Mutating a nanobody against a phage tail protein

A glutamine sits on a loop of this phage tail protein from Enterobacteriaceae, flanked by a glycine and an arginine. Its amide can both give and accept hydrogen bonds, and the carbon stem beneath offers a surface for packing. Our binder, a 120-residue nanobody, is modelled against this loop and its surroundings.

The target sequence, possibly a single domain of the protein: MDNYPIGSPIPWPSTTPPPGYFLMAGQRFSCGSYPQLARAYPGCVLPDLRGVFIRGLDNGRGLDPGRSVLSYQGDQSNMTASTGGDLKGHHHGMTYYYPGPQEVRPKNVAFNYIVRAG

The starting nanobody: QVQLQESGGGLVQAGGSLRLSCAASGSINSILVVDWDRQAPGKQRELVATINSGDDTKYADSVKGRFTISRDNAKNTVYLQMNSLKPEDTAVYYCNALIELSPDQQGLYWGQGTQVTVSS

In silico complex, binder last:
Amino acid sequence: MDNYPIGSPIPWPSTTPPPGYFLMAGQRFSCGSYPQLARAYPGCVLPDLRGVFIRGLDNGRGLDPGRSVLSYQGDQSNMTASTGGDLKGHHHGMTYYYPGPQEVRPKNVAFNYIVRAG
Amino acid sequence: QVQLQESGGGLVQAGGSLRLSCAASGSINSILVVDWDRQAPGKQRELVATINSGDDTKYADSVKGRFTISRDNAKNTVYLQMNSLKPEDTAVYYCNALIELSPDQQGLYWGQGTQVTVSS
Repeated sequence: MDNYPIGSPIPWPSTTPPPGYFLMAGQRFSCGSYPQLARAYPGCVLPDLRGVFIRGLDNGRGLDPGRSVLSYQGDQSNMTASTGGDLKGHHHGMTYYYPGPQEVRPKNVAFNYIVRAG
Repeated sequence: QVQLQESGGGLVQAGGSLRLSCAASGSINSILVVDWDRQAPGKQRELVATINSGDDTKYADSVKGRFTISRDNAKNTVYLQMNSLKPEDTAVYYCNALIELSPDQQGLYWGQGTQVTVSS
């Protein structure tokens, strides 16, 4: 009894998927053994979904243009800050880049992503 | 019961080399993905290198050209060859793996880490 299309990422609350499901961690799978999964992922390599969010593809809406399905997008959270040193009414602050920038993130709960293999 | 054991860490002078090993023991069918991560004191854990069962590899920019990840399926072991070591490579190195237990059952496993110290 299948509840999900083969190839669909499914949130799973442990590190051990049920039988017939794979963790989505960048691994190869046998195209011959899992032909339906291979139709969803024709290179027979699952995307590595560890530590990332899934985002709806833009499809011309203009909120995330130029994206292809399954493409990776890194974080965008760079901040610059000025430290103001002032010499008698002038601002001479330096702009410096915060080393090791912290990603801006919403509150979240981490699940693994699994996929029905066949 | 599956266990991952790292080995090969130690103290080495800058410019030197070390080879880390990550050996999987227990009843396993195959190793599907292995990551080497590292964590220096006061720093976030970072991915160093990864390899899958098709020998697709990826490396952090900071180690490209100096580190090589490889695998030996007969020994269920993955190696990290670290050349031209720098003091900034000093960290605890961890392996973690996606392991195939049977044809349709997988699990994630972690090692306990091995210390690498690079002196100037």

All structures and outcomes here are computed rather than measured, so real binding may differ. Numbering runs sequentially along each chain, without an antibody scheme.

At the start, the nanobody's L32, V33, L98 and Q106 surround that glutamine, target Q27. Binder D35 and D56 form salt bridges with target R50 and R28, while binder L108 and W110 lie against target T15. Each step mutates the incumbent, the best design so far, and is compared with it.

What does L32H do in the binder's CDR1? Result: it is a poorer predicted binder. Leucine packs against target Q27, and with histidine the model cannot place the nanobody confidently. A flat, polar ring is probably a poor substitute for the leucine's nonpolar surface.

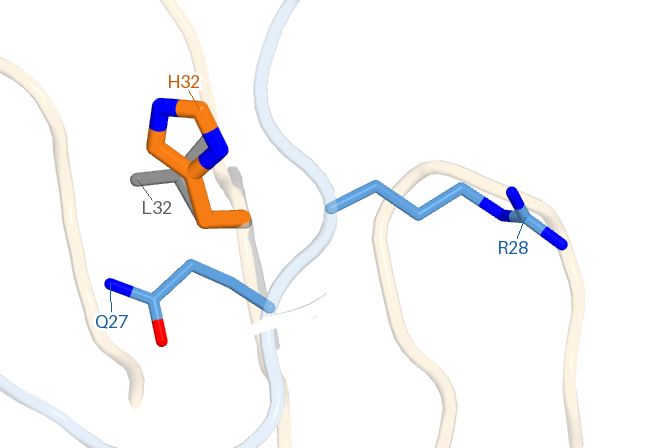
L32H beside target Q27 and R28, with the old side chain in gray, the new one in orange and target residues in blue. Only one of the repeated predictions is pictured each time, with dashes for its possible hydrogen bonds; the text follows the consensus of the predictions, so the two can differ.

How does Q106I fare in CDR3? Result: it is predicted to be strongly deleterious. The glutamine rests on target F22 and hydrogen bonds to Q27 and the backbone of L23. Isoleucine has no amide to make those bonds, which may be why no reliable pose emerges.

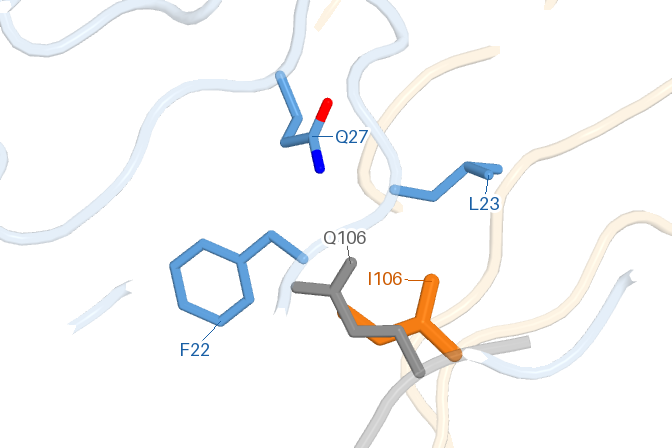
Q106I with target F22, L23 and Q27.

What about G54D in CDR2? Result: this mutation is expected to hurt. The glycine only grazes target R28. An aspartate could in principle pair with that arginine, but the predicted complex becomes uncertain, so a nearby opposite charge is evidently not enough.

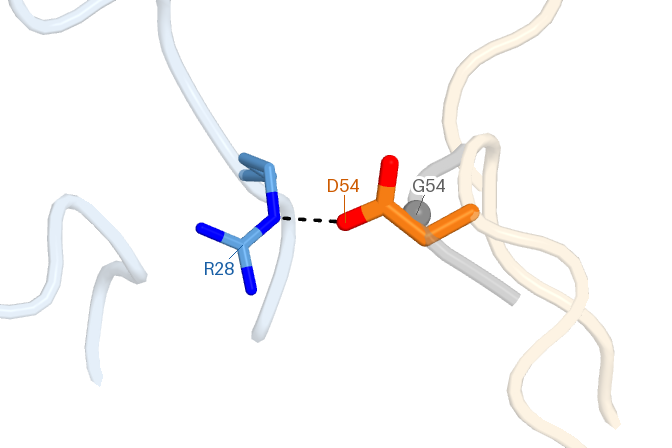
G54D next to target R28.

What happens with D35W, at the edge of CDR1? Result: the variant is a far poorer predicted binder. The aspartate forms a salt bridge with target R50. Tryptophan removes the charge and adds a bulky ring, and either could account for the lack of a convincing pose.

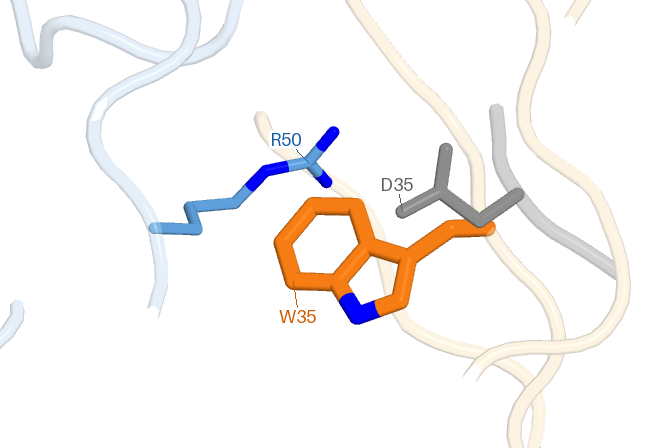
D35W next to target R50.

How does CDR3 respond to L108N? Result: the mutation is expected to hurt badly. Leucine lies across target T15 and L23, where a threonine methyl and another leucine offer nonpolar surface. Asparagine's polar amide likely suits that patch poorly, and the model no longer settles on a placement.

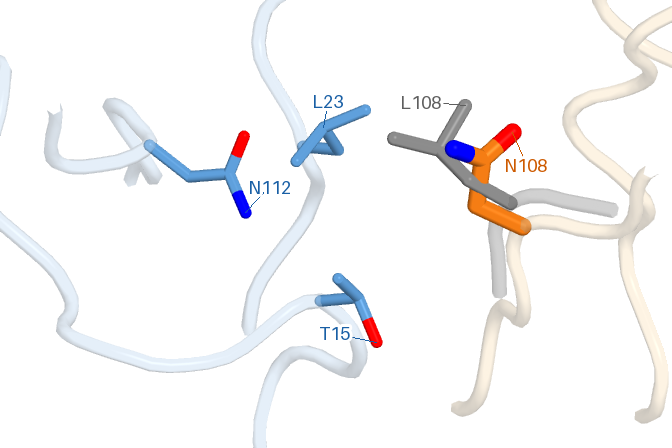
L108N with target T15, L23 and N112.

What does D35G do? Result: it is predicted to be deleterious. The aspartate's bridge to target R50 goes, and the pose is again uncertain. Since glycine adds no bulk, the lost charge pair is the likely cost it shares with tryptophan, whose size may add a further penalty.

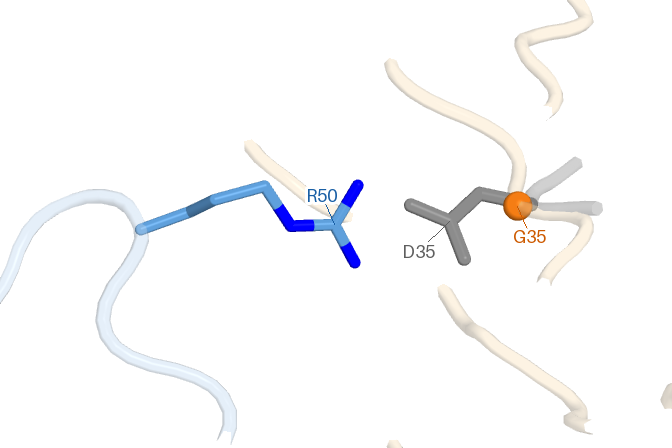
D35G next to target R50.

And G54V? Result: this is a poorer predicted binder. Valine, like aspartate, replaces a glycine that hardly meets target R28 and leaves no dependable pose. So faint a contact does not explain either loss. The loop may need glycine's backbone freedom, or lack room for a side chain.

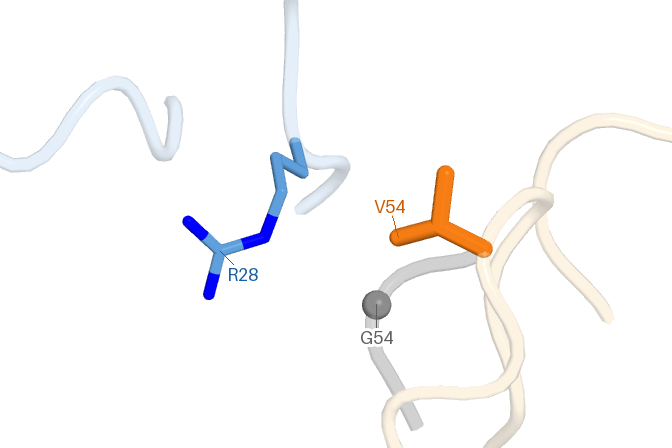
G54V next to target R28.

What comes of G107Y in CDR3? Result: it is expected to help, and it becomes the incumbent. Glycine merely brushes target T15 and L23, whereas tyrosine packs against T16. The loop's other contacts shift: binder L98 stops packing on target L23, Q106 loses its bond to the L23 backbone, and D104 loses its backbone bond to target G20. The ring's new packing appears to outweigh those losses.

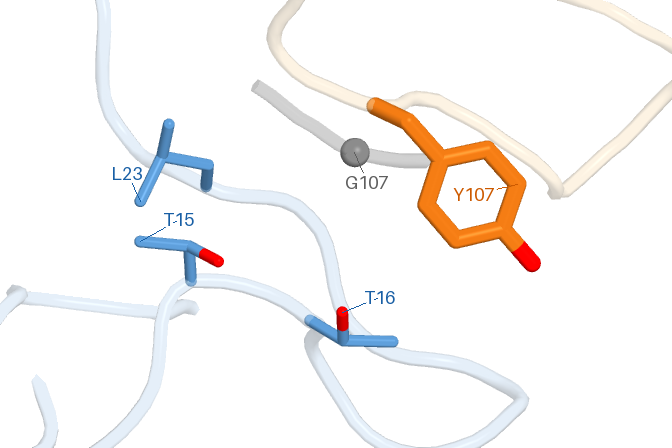
G107Y with target T15, T16 and L23.

How does S53W fare in CDR2? Result: it is predicted to be highly deleterious. The serine makes only glancing contact with target R28, and the tryptophan variant cannot be positioned with confidence. The indole may simply be too large for the space beside this target loop.

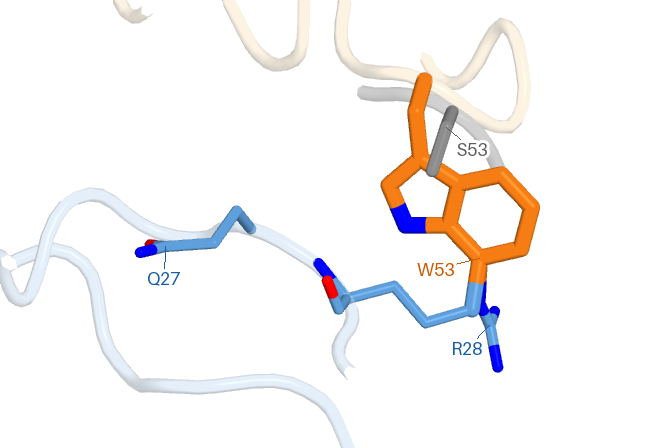
S53W with target Q27 and R28.

What about N52Y, one position over? Result: the variant is a better predicted binder and takes over as the incumbent, keeping Y107. Asparagine hydrogen bonds to the backbone of target G26. Tyrosine instead packs on G26 and D48 and hydrogen bonds to D48. A ring can lie close over a glycine while its hydroxyl reaches a carboxylate, which plausibly explains the gain.

Elsewhere, binder S53 gains a hydrogen bond to the backbone of target R28, and the packing of L108 and W110 on target T15 shows up anew. Binder D56 gives up its salt bridge with R28.

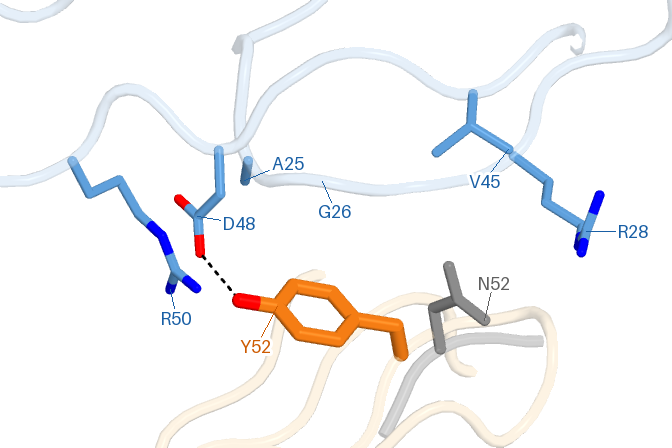
N52Y with target A25, G26, R28, V45, D48 and R50.

What does Q106V do to this incumbent? Result: it is expected to hurt severely. The glutamine still packs on target F22 and hydrogen bonds to Q27, and valine yields no trustworthy pose. Both valine and isoleucine are nonpolar and branch near the backbone, suggesting that this position needs glutamine's reach, its amide or both.

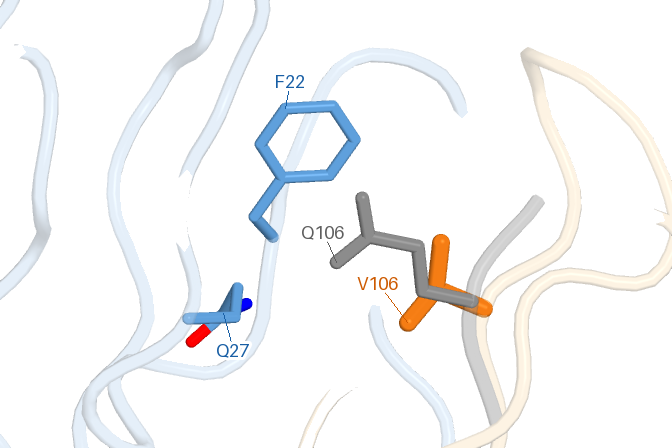
Q106V, laid onto the earlier design's pose, with target F22 and Q27.

What happens with P103A in CDR3? Result: it is predicted to be neutral, so the incumbent stays. Proline hydrogen bonds through its backbone to target Y34, while alanine keeps no steady contact with the target. Neither the bond nor the rigid ring seems to count for much.

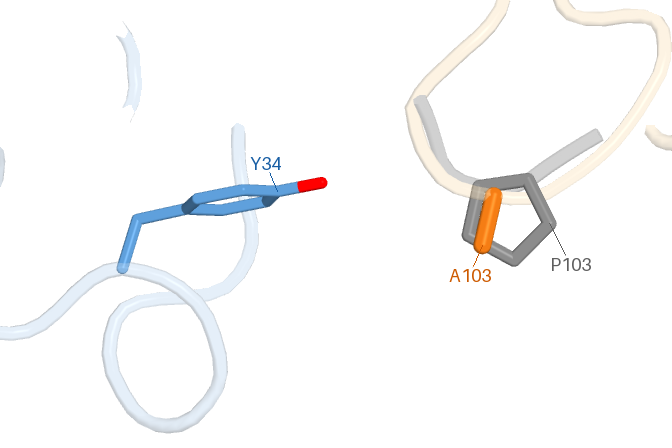
P103A near target Y34.

And P103D? Result: predicted binding is about the same. The backbone bond to target Y34 disappears, and the aspartate finds no consistent partner. Its charge is probably tolerated because it faces solvent.

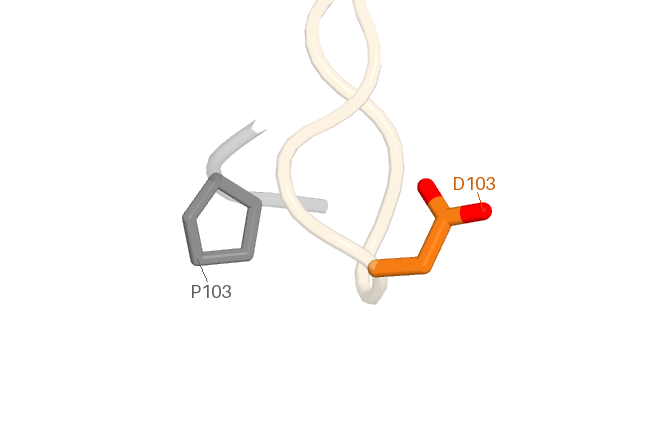
P103D, with the old binder laid onto the new pose and no target residue close enough to draw.

How about P103S? Result: this too is expected to make little difference, and the proline remains. Serine preserves the backbone hydrogen bond to target Y34. Variants with and without that bond fare alike, so it looks dispensable.

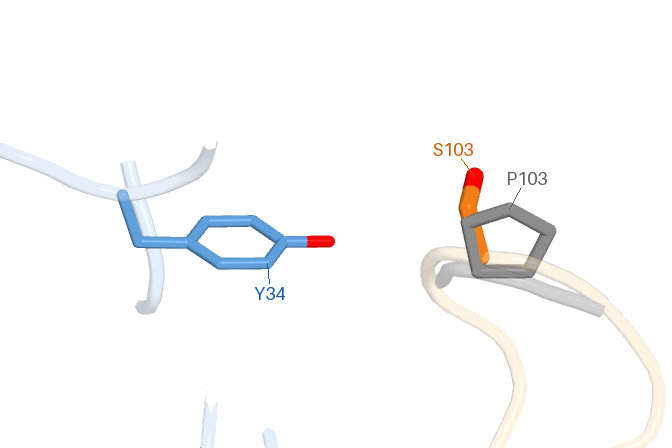
P103S near target Y34.

What does L32N do in CDR1? Result: it makes a much poorer predicted binder. The leucine packs on target Q27, and with asparagine the nanobody's placement becomes doubtful. Taken with histidine, this suggests that the position wants nonpolar packing, even though its partner is a polar residue.

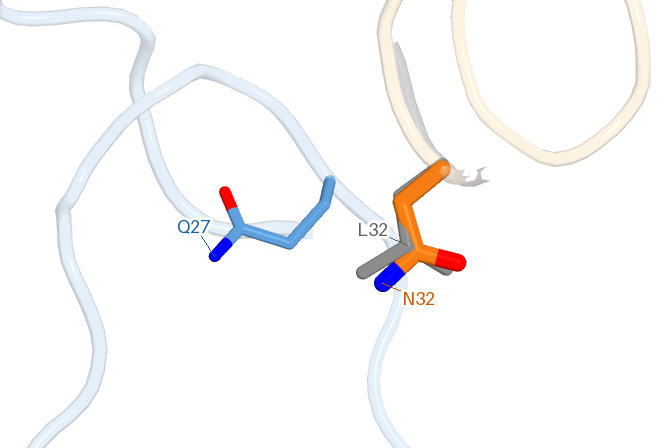
L32N next to target Q27.

How does S53N fare in CDR2? Result: it is predicted to be beneficial and becomes the incumbent. By now the serine packs on target R28 and hydrogen bonds to its backbone, and asparagine does the same. Binder P103 loses its bond to target Y34. These contacts do not explain the gain, though asparagine may fill the space a little better without tryptophan's bulk.

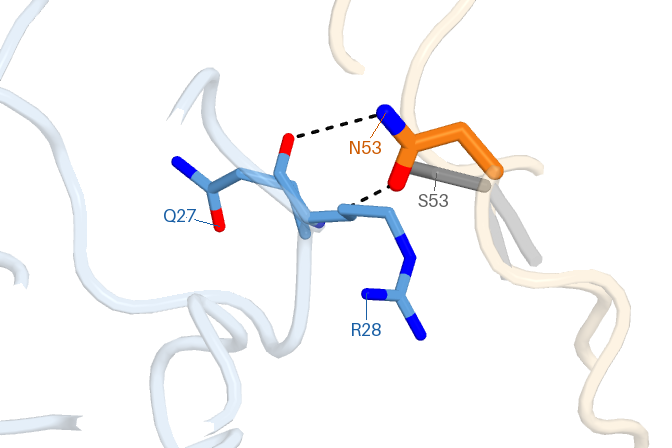
S53N with target Q27 and R28.

The best design overall carries N52Y/S53N/G107Y. It is a far better predicted binder than the start, and its interface is modelled with confidence.

Its sequence: QVQLQESGGGLVQAGGSLRLSCAASGSINSILVVDWDRQAPGKQRELVATIYNGDDTKYADSVKGRFTISRDNAKNTVYLQMNSLKPEDTAVYYCNALIELSPDQQYLYWGQGTQVTVSS

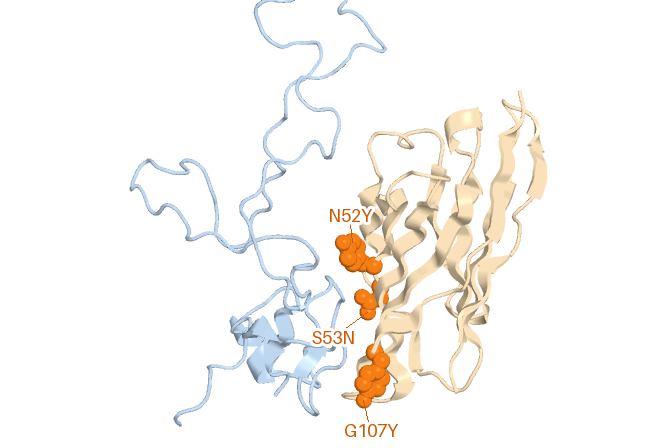
The whole final complex, with the target in pale blue, the binder in pale orange and the side chains that differ from the start as orange spheres.

So what does this target want? Around target Q27, the predictions favor nonpolar packing from binder L32, alongside V33 and L98, which were not mutated. They also favor a glutamine at 106, which bonds to Q27 while resting on F22. Target R50 calls for a negative partner, supplied by binder D35, and the T15 and L23 patch suits a leucine at 108, with W110 also lying on T15.

The predicted gains come from a tyrosine at binder 107 against target T16, a tyrosine at 52 spanning G26 and D48, and a modest polar side chain, asparagine, at 53 beside R28. Binder 103 tolerates every replacement tried, and in the best design it is neighboring D104 that bonds to target Y34.

The predictions argue against polar replacements at binder 32 and 108, branched nonpolar ones at 106, removing the charge at 35, a large ring at 53, and swapping the glycine at 54 for aspartate or valine.